The target is the medium/long-chain acyl-CoA thioesterase YigI from Alphaproteobacteria.

Target sequence: MPRPENAPHPLTPAKETEIRDSFDRQAMMKTIGARIDAIAPGRVTLSLPVCAQIGQQHGYVHAGASFALGDSAAGYAALSLMPLGAEVLTVEMKINLIAPAAGRRLIATGEVVKAGRRLLVTRANLQAEAADGSLREVALLLGTMIPA

Starting binder, a 70-residue minibinder: GSVMDQNYTAEELREMVRELLAGGESPDAKVYAELFEHIQGESEPTFEFIAKLLIEDLADDIEEEERERQ

The two are predicted to dock like this:
């Protein structure tokens, strides 16, 4: 079986529907107020509005919410390259918190770096959007996904 | 069997990964090298699990590249 290519290619409507249905079933995404902004082969963008319910004691978004958003973006990026009916699990995911997560919303872009038969290497980049629309890098994630 | 079915020590797995990565200059080999370094800090069970998958995928990539050149 040839290995998946890491280049963009058309996403079938069936696969996009599967991803959107999976996202809608994920209670954590509802808890943090996340939405899908874009789905492309190997690249998925999620966002959430910054609000008090996901804040930590100083008003920034809690690192746990940032992790959940970034991990999910990476996981759906991996799913976008997998067959219909596939499931994906995170084996490990490192987050580097490089700036305060403050602003009106967080945007996580998950990407597949390498799609192997048995593991996928993924990353995610988190940006905080200021009120004026400017973006600031706030976190980077790198991790390993496996088909389930 | 596969590497997944065998009881290698963590050090044996490190040597296997290093050997498969030796001489690799492709973008894919560099990604696996970065993953290999990334997982050195994991617990031994997590490292061993990922390393076994990495070894098999890297070996498959090498075989596929050789087949495509023929």
């Amino acid at each position: 079986m040839p290995r998946p290519e890491n280049a963009p290619h058309p996403l079938t409507p069936a696969k996009e529907t599967e991803i959107r249905d999976s996202f809608d079933r994920q209670a954590m995404m509802k808890t943090i107020g996340a939405r899908i902004d874009a789905i492309a082969p190997g690249r998925v963008t999620l966002s959430l509005p910054v609000c008090a319910q996901i804040g930590q004691q100083h008003g920034y978004v809690h690192a746990g919410a940032s992790f959940a958003l970034g991990d999910s973006a990476a996981g759906y990026a991996a799913l976008s390259l997998m067959p219909l009916g596939a499931e994906v699990l995170t084996v490990e995911m490192k987050i580097n918190l490089i700036a305060p997560a403050a602003g009106r919303r967080l945007i996580a872009t998950g990407e597949v770096v390498k799609a192997g038969r048995r593991l996928l290497v993924t990353r995610a980049n988190l940006q905080a959007e200021a009120a004026d629309g400017s973006l600031r890098e706030v976190a980077l994630l790198l991790g390993t996904m496996i088909p389930a | 069997g596969s590497v997944m079915d065998q009881n290698y020590t963590a050090e044996e797995l490190r040597e296997m990964v290093r050997e498969l990565l030796a001489g690799g200059e492709s973008p894919d080999a560099k990604v696996y090298a970065e993953l290999f370094e990334h997982i050195q800090g994991e617990s031994e069970p997590t490292f061993e699990f990922i390393a076994k998958l990495l070894i098999e995928d890297l070996a498959d990539d090498i075989e596929e590249e050789e087949r495509e050149r023929q």

All structures here, and all gains, losses and ties in binding, are computed rather than measured.

Round 1 makes H38→Q in the binder's second helix, where the histidine hydrogen-bonds to target E92 and packs against E92, K94 and L142. For this variant, the predicted strength of binding holds steady, and the edit is not kept. Glutamine retains the E92 bond and adds one to the L142 backbone, but binder L35 loses touch with target L119, so gains and losses may cancel.

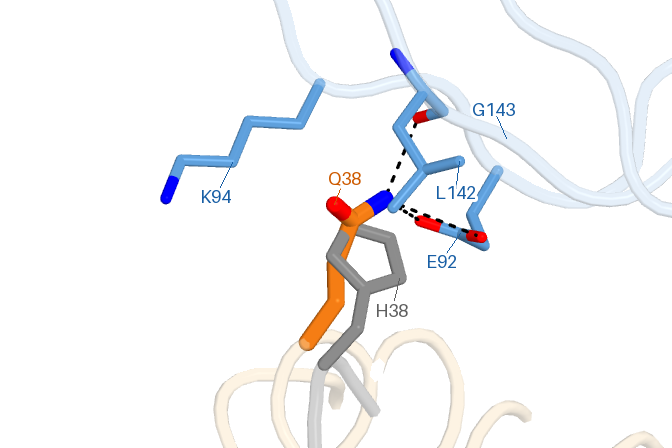
H38→Q beside target E92, K94, L142 and G143, with the old side chain gray, the new one orange and target residues blue. Dashes in these pictures mark polar contacts in a single prediction; the discussion ignores those that don't recur across predictions.

Round 2 makes D57→N in the third helix. The aspartate lies against the target's G116–L119 loop, hydrogen-bonding to the backbone of R117, R118 and L119 and forming a salt bridge with R118. The change seems to hurt predicted binding and is dropped. The model cannot place this variant reliably; losing the charge that pairs with R118 may be too costly in this background.

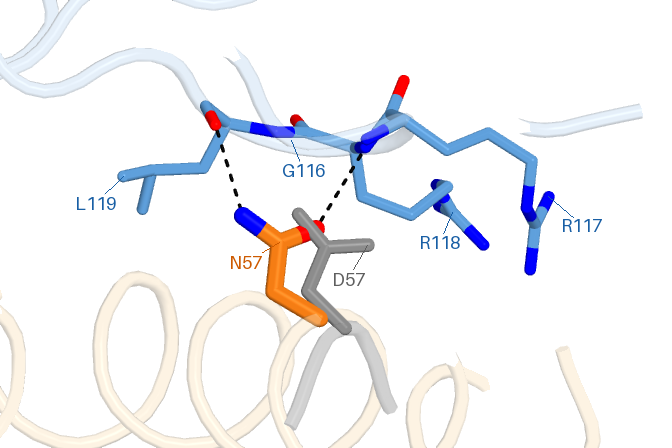
D57→N with target G116, R117, R118 and L119.

Round 3 combines G24→D, V31→Y and E65→Q. Loop residue G24 has no steady target contact, V31 in the second helix packs against target V113, K114 and V121, and E65 in the third pairs with target R3. If these edits are made, binding is likely to be better, so this becomes the working design. Y31 lies against V113 and R123, and binder Y32 gains contact with V121, while D24 and Q65 make no lasting contact. The larger ring may cover the target strands better, though its contribution is not isolated.

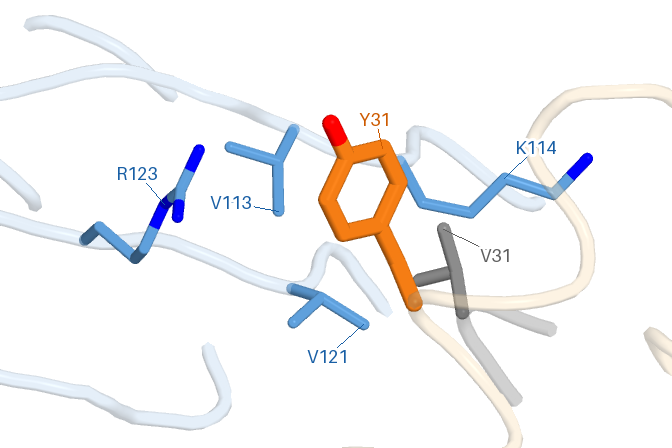
V31→Y with target V113, K114, V121 and R123.

Round 4 makes D28→W and H38→Y in the second helix. D28 forms a salt bridge with target K114, and H38 bonds to E92. Once both are made, the binder is expected to grip far more loosely than the working design, which stays. No convincing complex emerges. Either aromatic ring could crowd a polar site, and tryptophan also gives up the pairing with K114.

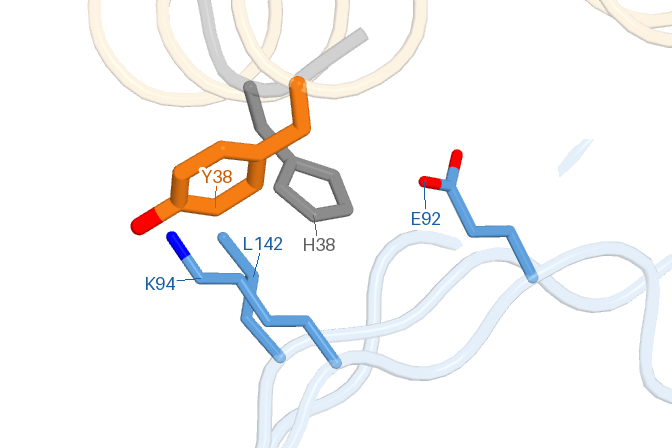
H38→Y with target E92, K94 and L142.

Round 5 pairs Y31→D with L53→Y. Y31 rests on target V113 and R123, and L53, in the third helix, on R118 and L119. Under these edits, predicted binding is far worse, and neither is kept. The binder's position becomes uncertain. A charge beside V113 could be unfavorable, as could extra bulk against the loop.

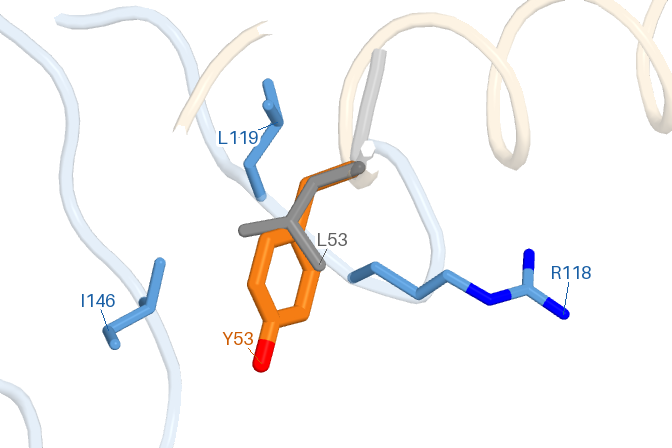
L53→Y, laid onto the earlier design's pose, with target R118, L119 and I146.

Round 6 returns to H38→Q, with the histidine still bonded to target E92 and packed against K94 and L142. Modelled with the target, the variant is seemingly a stronger binder, and it becomes the working design. Glutamine again bonds to both E92 and the L142 backbone. This time binder L35 gains target G143 as it leaves L119, I39 reaches E92, and E56 regains a salt bridge with R118. The contrast with round 1 suggests that the amide's value depends on how the rest of the binder sits.

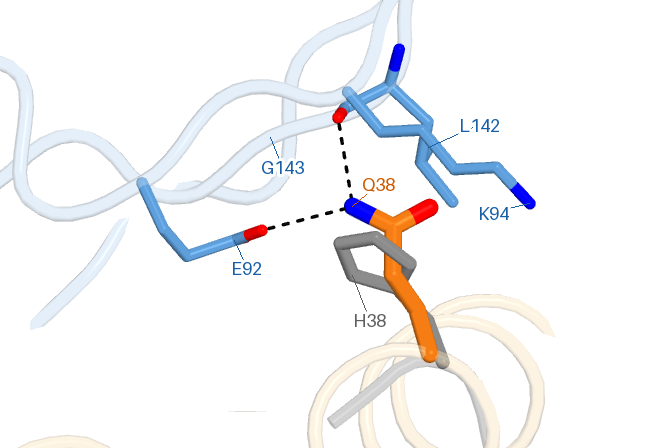
H38→Q with target E92, K94, L142 and G143.

Round 7 makes L35→F, Q38→H and E56→L. L35, in the second helix, packs against target V121 and G143, Q38 bonds to E92 and the L142 backbone, and E56, in the third helix, pairs with R118. For this variant, computed binding strength shrinks sharply, and the edits are discarded. F35 reaches L119 and T144, but binder Y32 loses V121 and E34 loses L142. H38 lacks the bond to L142, and L56 trades the salt bridge for a hydrogen bond through its backbone. Any of these losses could contribute.

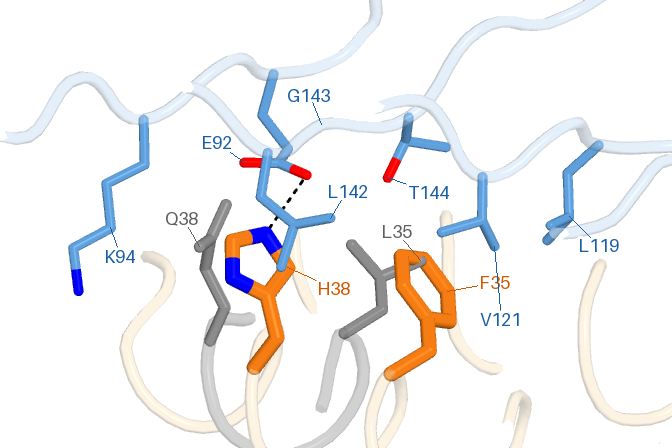
Q38→H and L35→F with target E92, K94, L119, V121, L142, G143 and T144.

Round 8 makes Y31→H and L54→V. Y31 packs against target V113, and L54, in the third helix, against L119. The changes seem to hurt predicted binding badly and are left behind. Both smaller residues keep their partners, so the contacts do little to explain a drop this large.

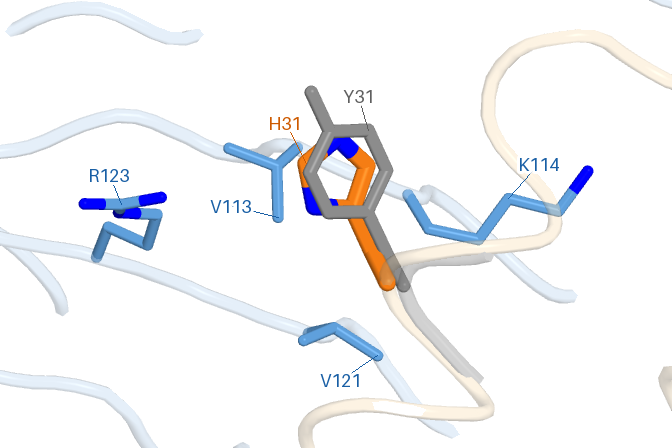
Y31→H with target V113, K114, V121 and R123.

Round 9 makes Y32→D and E42→Y. Y32, in the second helix, lies against target K114 and V121, while loop residue E42 sits near the like-charged E92. If both are made, binding is likely to be much poorer, so the working design stands. The model settles on no clear arrangement. Losing the ring over V121 may outweigh any relief from repulsion, or the new tyrosine may itself fit badly.

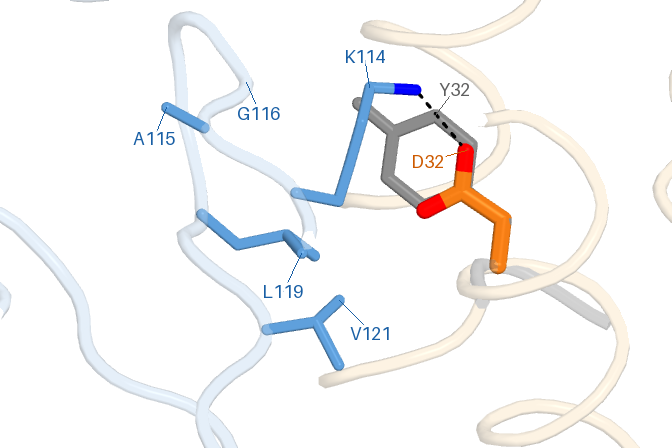
Y32→D with target K114, A115, G116, L119 and V121.

Round 10 makes L54→W, replacing the leucine that touches target L119. Once it is made, the binder is predicted to hold on far more loosely than the working design, and the edit is dropped. No dependable complex is found. Tryptophan is probably too large for this spot.

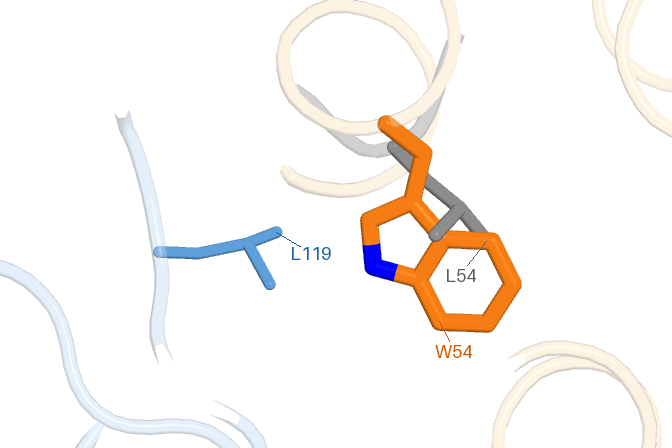
L54→W with target L119.

Round 11 combines E42→R and D57→M. E42 lies near target E92, and D57 bonds to the R117–L119 backbone and pairs with R118. Under these edits, modelled binding is far worse, and both are discarded. The binding geometry is unresolved. Arginine could in principle attract E92, but methionine cannot reproduce aspartate's hydrogen bonds, which is the likelier problem.

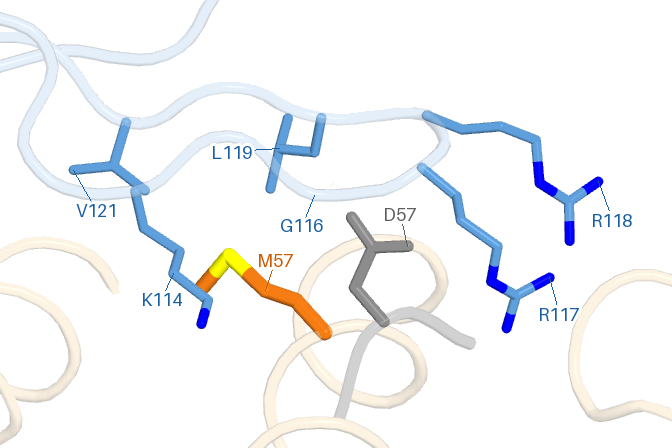
D57→M with target K114, G116, R117, R118, L119 and V121.

Round 12 makes L35→F and D61→E. L35 packs against target V121 and G143, while D61, in the third helix, pairs with R3 and K114 and sits near E5. In the modelled complex, this variant is seemingly a much weaker binder, and it is not kept. E61 retains only K114. As in round 7, F35 reaches L119 and T144 while binder Y32 and E34 lose contacts, and here Q38 also loses its bond to E92. The repetition suggests that phenylalanine displaces its neighbors, though it is never tested alone.

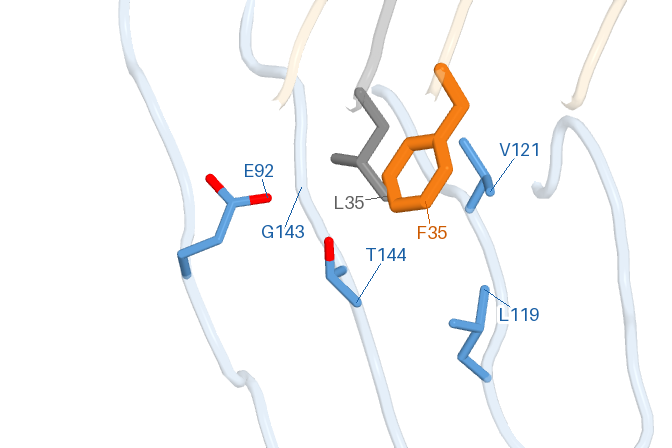
L35→F with target E92, L119, V121, G143 and T144.

Round 13 makes Y32→W, replacing the ring that lies on target K114 and V121. For this variant, predicted binding strength falls steeply, and tyrosine stays. Tryptophan additionally reaches G116 and L119, but binder E34 loses L142, L35 loses G143 and Q38 loses K94. The larger ring probably shifts the helix, gaining local contact at the expense of packing farther along.

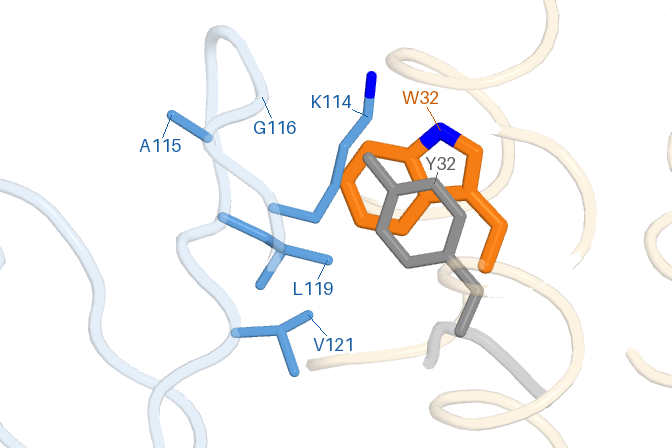
Y32→W with target K114, A115, G116, L119 and V121.

Round 14 combines S26→D and D57→N. Loop residue S26 only grazes target K114, while D57 holds the R117–L119 backbone and pairs with R118. The changes seem to help predicted binding and enter the working design. D26 takes over the K114 salt bridge from binder D28. N57 keeps the backbone bonds without the charge, and binder E56 now also pairs with R117. Since D57→N alone fares worse in round 2, D26 or the edits kept in between may compensate for the lost charge.

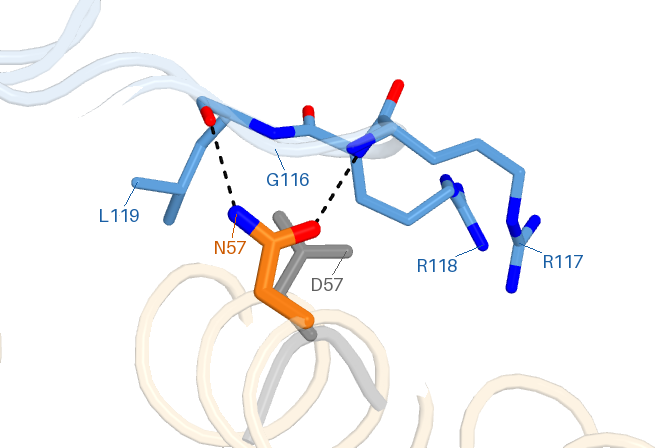
D57→N with target G116, R117, R118 and L119.

Round 15 makes E42→S and L54→M. E42 is still close to target E92, and L54 packs against L119. If both are made, binding is likely to be better, and they are carried forward. S42 and M54 only brush those partners, while binder Q38 gains packing on E92 and I50 on T144. Removing the repulsion with a small side chain is a plausible reason, but methionine may share the credit.

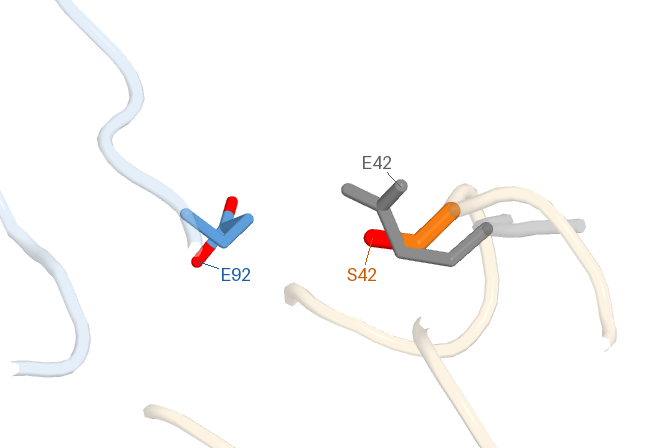
E42→S with target E92.

Round 16 makes D28→V, Y31→M and E56→R. D28 now only skims target V113 and K114, Y31 rests on V113, and E56 pairs with R117 and R118. Once these are made, the binder is expected to grip far more loosely than the working design, which is retained. The model finds no trustworthy placement. An arginine facing the target's arginines should be repelled, and losing the Y31 ring may add to the cost.

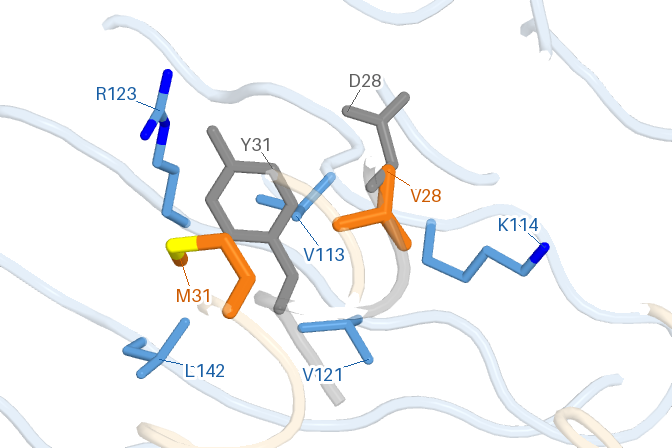
Y31→M and D28→V with target V113, K114, V121, R123 and L142.

The best design overall comes from round 15 and carries G24→D, S26→D, V31→Y, H38→Q, E42→S, L54→M, D57→N and E65→Q. It is predicted to bind far better than the start, with a confidently modelled interface.

Final sequence: GSVMDQNYTAEELREMVRELLAGDEDPDAKYYAELFEQIQGSSEPTFEFIAKLMIENLADDIEEQERERQ

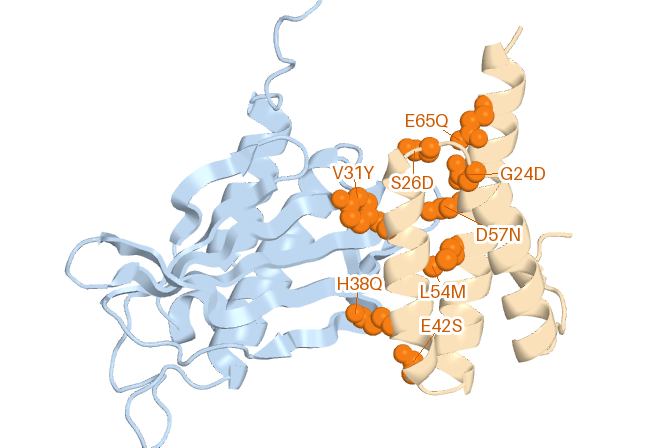
The whole final complex, with the target pale blue, the binder pale orange and side chains that differ from the start as orange spheres.

The predictions favor a binder that packs closely over the target's strands and meets its basic loop with polar and acidic groups. On the second helix, that means Y31 on target V113, Y32 on K114 and V121, L35 on V121 and G143, and Q38 bonding to E92 and the L142 backbone. On the third, hydrophobic F49, I50 and L53 cover target V91, I146, T144 and L119, although F49 and I50 are never varied. Position 57 appears to need a short hydrogen-bonding side chain for the R117–L119 backbone, with asparagine favored only in the later background. Acidic binder residues 26, 56, 60 and 61 complement target K114, R117 and R118, while a small neutral residue at 42 avoids repelling E92.

The predictions most clearly disfavor tryptophan at binder positions 32 and 54. From combined edits, they also argue against phenylalanine at 35, replacing the tyrosine at 31, losing hydrogen bonds at 57 and putting positive charge at 56.